# Mutating a nanobody against a Xanthomonadales cytoplasmic protein

The target was a cytoplasmic protein from Xanthomonadales, or possibly one domain of it.

Target sequence: MTQVQTRMSRTSELSFNRQALASSQIAVCVYCLKEFQPSRITEWVDEGSGGETALCPFCDIDAVAGFNGEVDSAWVADEHRKQLEYK

Starting nanobody, numbered sequentially along the chain: EVQLVESGGGLVQTGGSLRLSCTASGSISSLRRMGWYRQVPGTQYELVAGIDDYGTIGYEDSVKGRFTISRDNAKNTLYLQMNSLKPEDTGMYYCAGRKMGARTSSWGQGTQVTVSS

Predicted complex (target, then binder):
């Protein structure tokens, strides 16, 4: 066990994240940078066998990550930059 | 539109190994998410292993420790290394991939894997 409290409370990856997002306090789209409650997610890509990936309810991009507690703004900014390079 | 073509299927004995390959008509770096799926006739498609463009990997529980998904952008190929094969792994295996924001995937035609006891 690393730290008693981690300031990087990311709960999910950008894919296969329905279960993790369902138990997260906040969702962040790293493409459009909006933060929102996970309950706002209404569309999911069905990856099969219970694996599902969130689409951002605002920009429709599959770039949603979950967090508990403080959002790691440095990680979000880095991921945002990567999304802008994606074709 | 991306076209995907699978290869590497075949007949093997229980305990054997196979490596499946999936080659794309366009660059696989344009695909946010790729995966291997399998189907026994009369059943639903099952995600066997998935990988995204950040290297996040997920496996179905029944294949963990036996199967390895990997992606080689330089060779424009997605792989599935299947070790310790069991008769239950028999099925048609499909490569699928989707672009960022797409709600549906492009699918290959499939390659048959048959594991005999």
């Amino acid at each position: 066990m690393t730290q008693v409290q981690t300031r990087m409370s990311r709960t999910s990856e950008l894919s296969f994240n329905r279960q993790a997002l369902a138990s997260s306090q906040i969702a962040v789209c790293v493409y459009c940078l909006k933060e929102f409650q996970p309950s706002r997610i209404t569309e999911w890509v069905d990856e099969g066998s219970g694996g599902e990936t969130a689409l951002c309810p605002f920009c429709d991009i599959d770039a949603v990550a979950g967090f508990n507690g403080e959002v790691d703004s440095a990680w979000v900014a880095d991921e945002h930059r990567k999304q802008l390079e994606y074709k | 539109e991306v076209q995907l073509v699978e290869s590497g299927g075949g007949l093997v004995q229980t305990g054997g190994s196979l490596r499946l390959s999936c080659t794309a008509s366009g660059s696989i770096s344009s695909l946010r998410r790729m995966g291997w799926y399998r189907q026994v006739p009369g059943t639903q498609y099952e995600l066997v292993a998935g990988i995204d463009d950040y290297g996040t990997i997920g496996y179905e529980d029944s294949v963990k420790g036996r199967f390895t998904i990997s992606r080689d952008n330089a060779k424009n190929t997605l792989y599935l290394q299947m070790n310790s094969l069991k008769p239950e792994d028999t099925g048609m295996y499909y490569c699928a991939g989707r672009k960022m924001g797409a709600r549906t995937s492009s699918w290959g035609q499939g390659t048959q894997v048959t594991v005999s006891s």

All structures and binding effects described here were computed, and none is an experimental finding.

## Candidate 1: R32N

With R32N in CDR1, the nanobody was predicted to bind the target more loosely. The mutation replaced a long, positive side chain with a short, neutral amide. Neither version could be placed reliably on the target, so contacts could not explain the decline. The starting design remained the parent sequence, the one on which the next candidate was built.

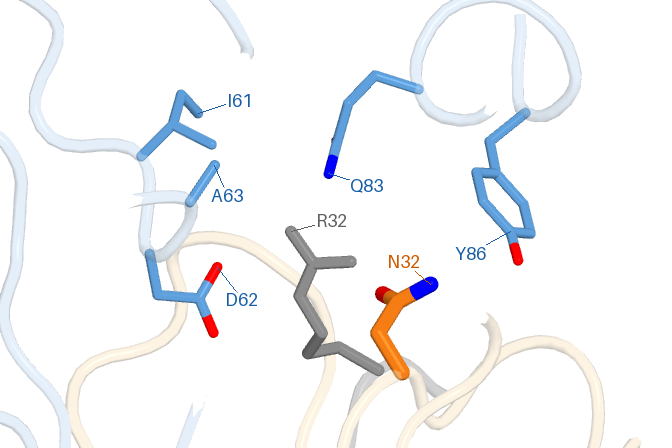
R32N is shown near target D62, Q83 and Y86, with the old side chain in gray, the new one in orange and target residues in blue. Throughout, dashed lines are the polar contacts of just the one model drawn; the description keeps to bonds found in a majority of the models.

## Candidate 2: T56N/R103Y

Introduced into this binder, T56N/R103Y was a predicted setback for binding. It put an amide in place of a branched alcohol in CDR2 and traded a positive charge for an aromatic ring in CDR3. The binding geometry remained uncertain, and neither mutation could be blamed individually. Both were dropped.

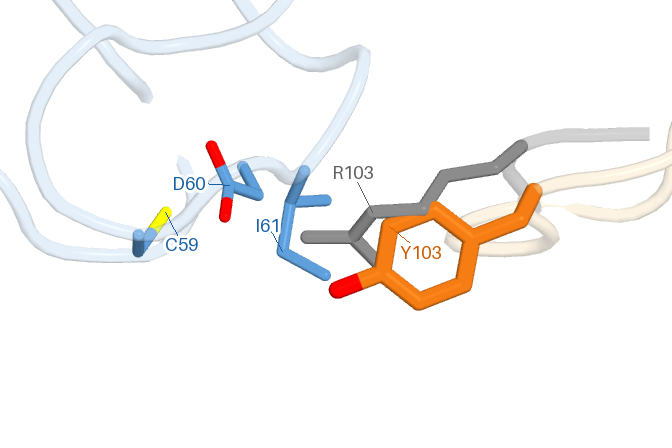
R103Y is shown near target C59, D60 and I61, with the old binder laid onto the new pose.

## Candidate 3: Y54R/A102R

After Y54R/A102R, modelled binding moved sharply upward, and the nanobody took up a well-defined position. In CDR2, R54 formed a salt bridge with E79 on a target helix, although it also lay near the like charge of target K82. In CDR3, R102 only grazed target V45.

Added positive charge plausibly suited this acidic site, but the two mutations arrived together and their shares could not be separated. This candidate became the parent sequence.

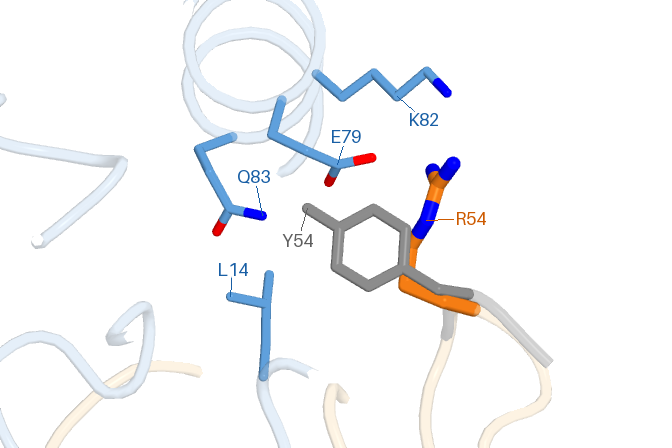
Y54R is shown with target L14, E79, K82 and Q83.

## Candidate 4: R32Q/R102L

The complex with the R32Q/R102L variant was predicted to be less tight than with the parent sequence. Binder R32 had packed against target D62, paired with its charge, and hydrogen-bonded to its backbone and to target Q83. Q32 instead rested against target Y86, while L102 found no lasting partner.

Binder R33 took over the backbone bond but left target F16, and binder R98 lost its salt bridge to target E47. Removing two positive charges beside an acidic surface was a likely cost, and the pair was set aside.

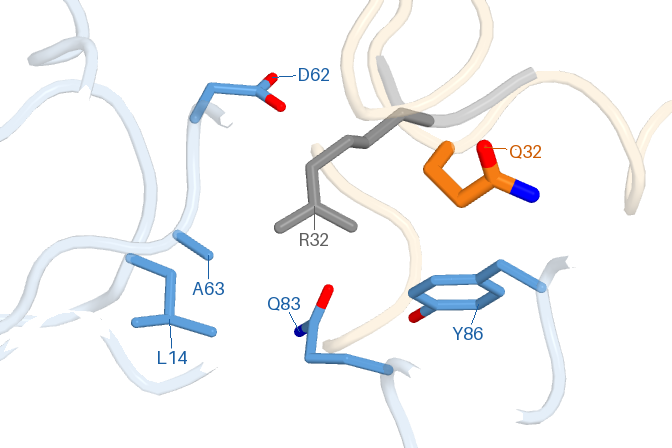
R32Q is shown with target D62, Q83 and Y86.

## Candidate 5: R54N

When R54N was introduced, the computed verdict for binding was impairment. N54 still reached target E79, but through a hydrogen bond in place of the salt bridge. This single mutation suggested that the charge pair was worth having even with target K82 nearby. The parent sequence kept R54.

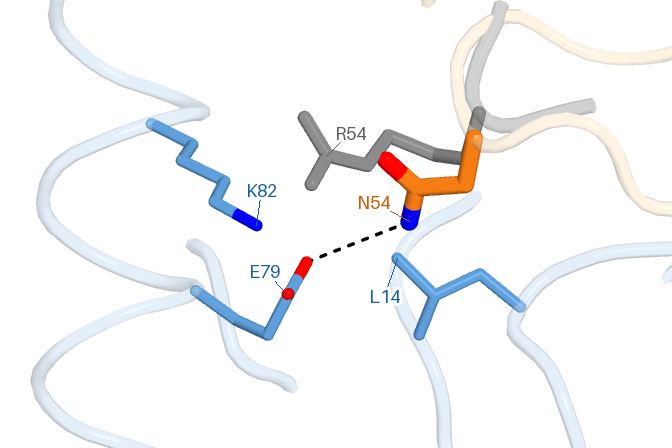
R54N is shown with target L14, E79 and K82.

## Candidate 6: G50S/M100Y

With G50S/M100Y, the nanobody was predicted to bind far more loosely. Position 50 in CDR2 only brushed target F16 before and after. In CDR3, M100 had nestled against target Y31, I61 and Y86, whereas Y100 lay against I61, D62 and Q83 and hydrogen-bonded to Q83.

The nanobody shifted, losing the bond from its R32 to target Q83 and the packing of its D52 and T56 against target S15 and E13. Tyrosine may have fitted poorly where flexible methionine had sat, though S50 could also have contributed. Neither was kept.

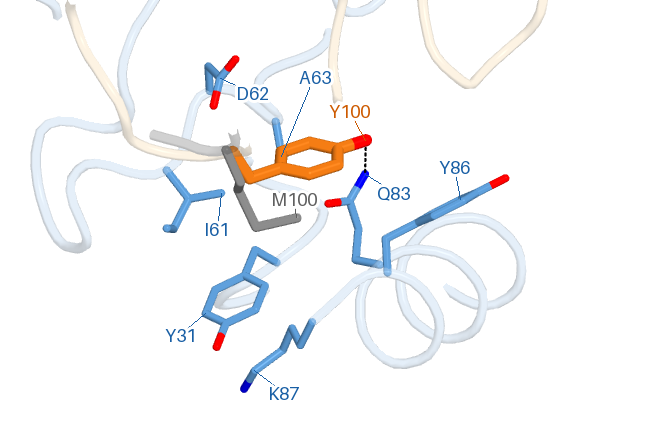
M100Y is shown with target Y31, I61, D62, Q83 and Y86.

## Candidate 7: D53P/R54N

Introduced together, D53P/R54N was a major setback for predicted binding. In the parent sequence, D53 had leaned on target Y86 and R54 had paired with target E79. The variant had no dependable placement. Since R54N alone had cost less, proline probably added harm, perhaps by restricting the CDR2 backbone. The pair was discarded.

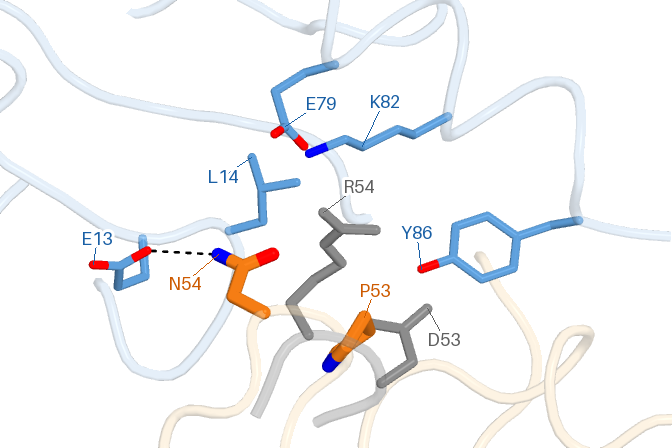
D53P/R54N is shown with target E79, K82 and Y86.

## Candidate 8: R54N/R102S

After R54N/R102S, modelled binding moved steeply downward. N54 again made a hydrogen bond to target E79 in place of a salt bridge, and S102 skimmed target V45 just as arginine had.

The loss exceeded that of R54N alone, suggesting that R102 mattered in this background. Its contacts did not explain why, although longer-range attraction to the acidic target was one possibility. Both arginines stayed.

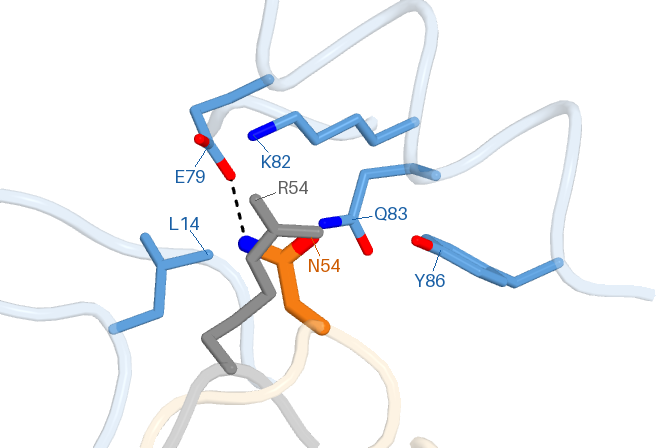
R54N is shown with target E79, K82, Q83 and Y86.

## Candidate 9: D52H/T56L

The complex with the D52H/T56L variant was predicted to be far less tight. In CDR2, D52 had fitted against target S15 and hydrogen-bonded to it, while T56 had rested on target E13. The new contacts could not be assigned with confidence. Two larger side chains may have crowded this target loop, and the loss of aspartate's charge may also have mattered. The parent sequence was unchanged.

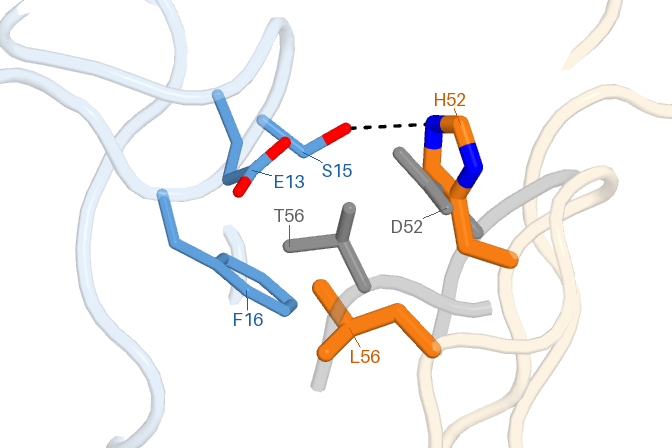
D52H/T56L is shown with target E13, S15 and F16.

## Candidate 10: R32H/S105T

When R32H/S105T was introduced, the computed verdict was severe impairment, with no convincing binding geometry. S105 in CDR3 had made no stable contact, so suspicion fell mainly on position 32. Histidine, shorter and mostly uncharged, would struggle to reproduce arginine's bonds to target D62 and Q83. The mutations were not tested separately, and neither was carried forward.

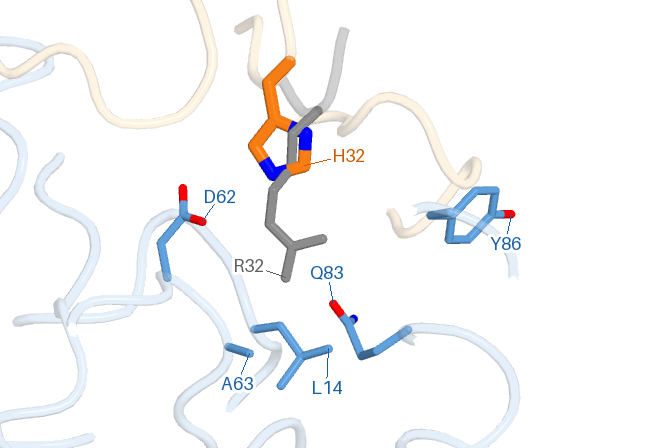
R32H is shown with target D62, Q83 and Y86.

## Candidate 11: R33V/R102M

With R33V/R102M, the nanobody was predicted to bind much like the parent sequence. R33 in CDR1 had hydrogen-bonded to target S15, formed a salt bridge with D62 and also packed against F16 and T53. V33 simply packed against target F16 and E47, and M102 kept only a glancing contact with target V45.

Nonpolar packing at position 33 thus seemed able to stand in for several polar contacts. With no clear gain, the pair was not adopted.

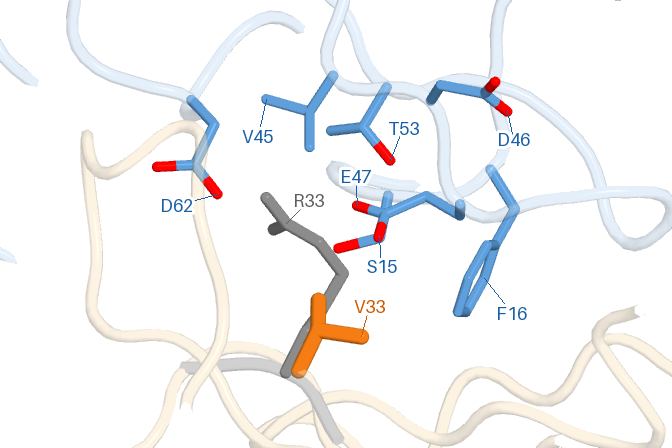
R33V is shown with target S15, F16, E47, T53 and D62.

## Candidate 12: G58L

Introduced into CDR2, G58L was an improvement for predicted binding. Glycine, lacking a side chain, had hardly reached target F16. Leucine packed against that residue, and binder T56 gained contact with it too. Better burial of the aromatic ring was the likely benefit.

This candidate became the parent sequence. In its model, binder R102 formed salt bridges with target E43 and D60, and binder R33 paired with target E47.

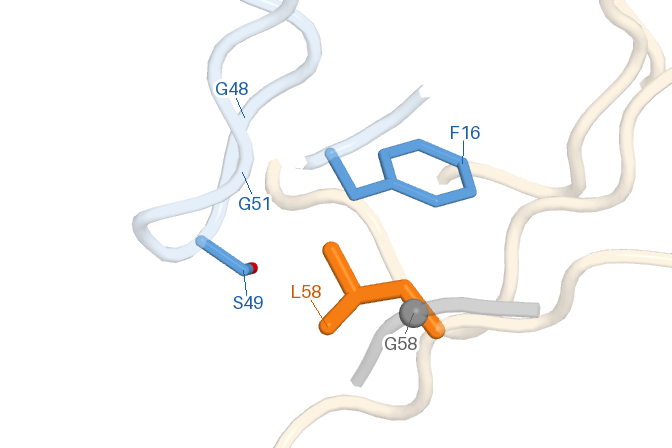
G58L is shown with target F16, G48, S49 and G51.

## Candidate 13: M100F/R102S

After M100F/R102S, modelled binding moved neither clearly up nor down. F100 preserved methionine's packing against target Y31, I61 and Y86, so an aromatic ring could be accommodated there.

S102 gave up the salt bridges to target E43 and D60, but binder R103 took them over and packed against target L55, which may have cushioned the loss. Binder R33 also lost its hydrogen bond to target S15. The parent sequence was retained.

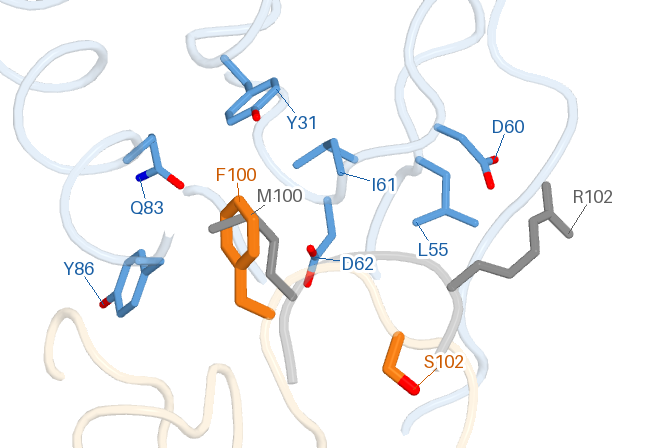
M100F/R102S is shown with target Y31, D60, I61 and Y86.

## Candidate 14: L58K

The complex with the L58K variant was predicted to be about as tight as with the parent sequence. K58 still lay against target F16 and also reached target G51. Lysine's hydrocarbon stem can pack much as leucine does, which probably explained the tolerance. Binder R103 again replaced R102 as the partner of target E43 and D60. L58 stayed.

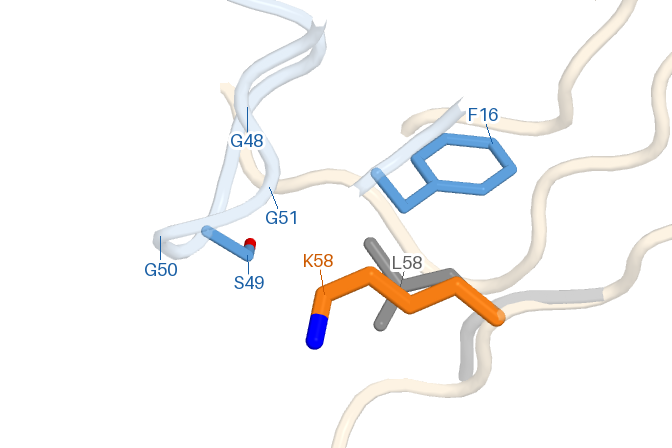
L58K is shown with target F16, S49 and G51.

## Candidate 15: G101S/R102Y

When G101S/R102Y was introduced into CDR3, the computed verdict was impairment. S101 kept the backbone hydrogen bond to target D62 and added packing against target I61. Y102, however, only brushed target V45, and this time binder R103 did not pick up the lost salt bridges to target E43 and D60.

Binder R33 also switched its salt bridge from target E47 to D46, and framework L47 lost its packing against target E47 and G48. Any of these changes could have contributed, and the pair was dropped.

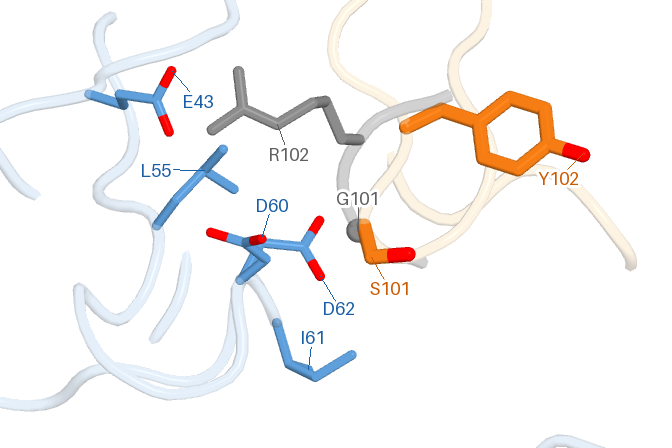
G101S/R102Y is shown with target E43, D60, I61 and D62.

## Candidate 16: T56I/G101D

With T56I/G101D, the nanobody was predicted to bind far more loosely. I56 retained threonine's contacts with target E13 and F16, but D101 lost the backbone bond to target D62 and only grazed I61. Binder R54 no longer packed against target K82, and R102 lost target E43, although R103 engaged both E43 and D60.

Placing a negative charge near target D60 and D62 was the likeliest problem, though G101D was not tested alone. Neither mutation was kept.

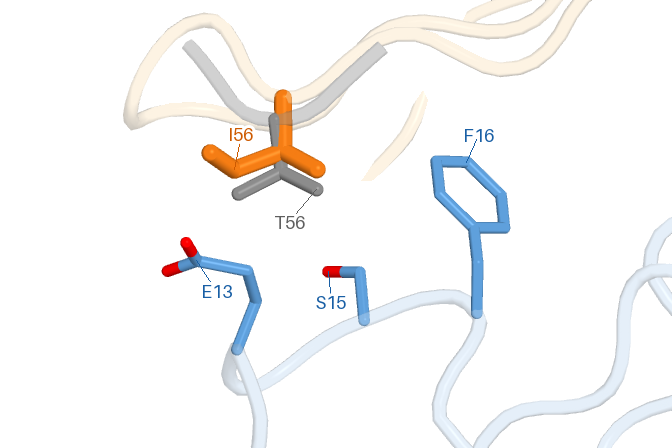
T56I is shown with target E13, S15 and F16.

## Candidate 17: D52N

Introduced alone, D52N was a large setback for predicted binding. Yet N52 kept both the hydrogen bond and the packing with target S15, so local contacts did not explain the result. Farther away, binder M100 lost target Y31, and R103 took over R102's salt bridges, an exchange tolerated before.

Because the two side chains are nearly the same size, aspartate's charge or hydrogen-bonding pattern may have helped organize the binder's loops. D52 was retained.

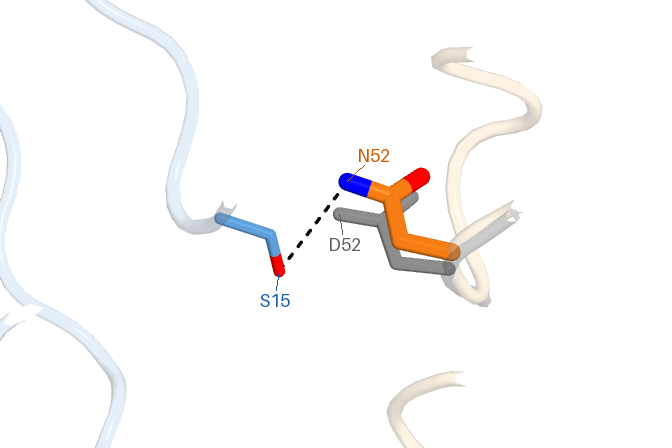
D52N is shown with target S15.

## Candidate 18: D52Y/I57L

After D52Y/I57L, modelled binding moved far downward, and the nanobody could no longer be placed reliably. Binder I57 had made only marginal contact with target F16, and leucine was a conservative replacement. Exchanging D52, the partner of target S15, for a bulky ring seemed the more probable cause, in line with the other mutations there. The pair was discarded.

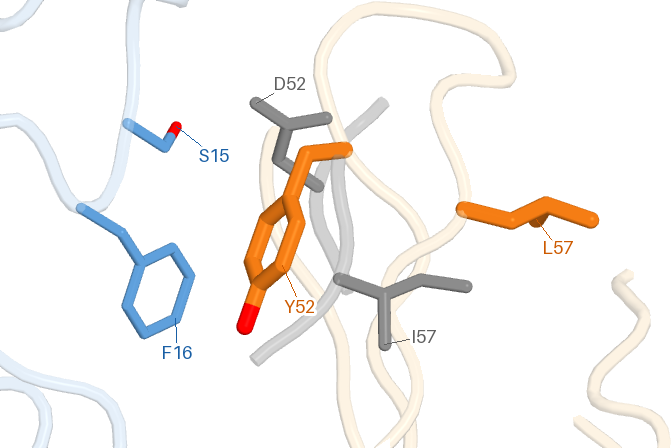
D52Y/I57L is shown with target S15 and F16.

## Candidate 19: R33L/T104D

The complex with the R33L/T104D variant was predicted to be tighter than with the parent sequence. L33 gave up arginine's hydrogen bonds to target S15 and T53 and its salt bridge to E47, but kept the packing against F16 and E47. Position 104 in CDR3 had no persistent target contact before or after. Binder R102 lost its salt bridges, while R103 gained one with target E43.

Leucine may have covered target F16 without the cost of burying a charge, though an indirect effect of D104 could not be excluded. Both mutations were kept.

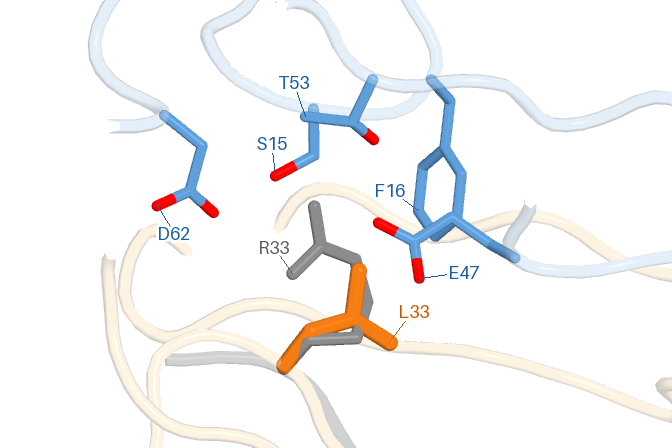
R33L is shown with target S15, F16, E47 and T53.

## The design carrying R33L/Y54R/G58L/A102R/T104D

Candidate 19 was the best design overall, with a confidently modelled interface and far better predicted binding than the starting nanobody.

Final sequence: EVQLVESGGGLVQTGGSLRLSCTASGSISSLRLMGWYRQVPGTQYELVAGIDDRGTILYEDSVKGRFTISRDNAKNTLYLQMNSLKPEDTGMYYCAGRKMGRRDSSWGQGTQVTVSS

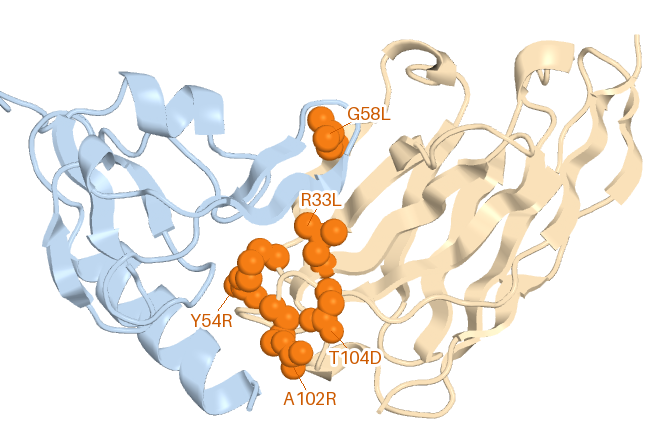
The final complex is shown with the target in pale blue, the binder in pale orange and the side chains that differ from the start as orange spheres.

## What this target wants from a binder

The predictions favored arginines facing the target's acidic residues. Binder R32 engaged target D62 and Q83, R54 paired with target E79, and R98, which was never mutated, bridged target E47 and D62. An arginine at binder position 102 or 103 appeared able to serve the target's E43/D60 patch. Positive charge was not needed everywhere, since the best design had given up R33.

Around target F16, the predictions favored hydrocarbon packing from binder L33 and L58, supported by T56, with lysine an acceptable alternative at 58. Binder position 100 suited methionine or phenylalanine against target Y31 and I61. The models also preferred aspartate at binder position 52, beside target S15, and glycine at 101, whose backbone bonded to target D62. Framework residues Y37, L47 and E60 met the target's E47 to S49 stretch, although their importance went untested.

The changes to avoid, according to the predictions, were replacing binder D52, even with asparagine, and removing R32 or R54. Proline at 53, tyrosine at 100 and aspartate at 101 also looked unfavorable, with less certainty because each was tried only alongside another mutation.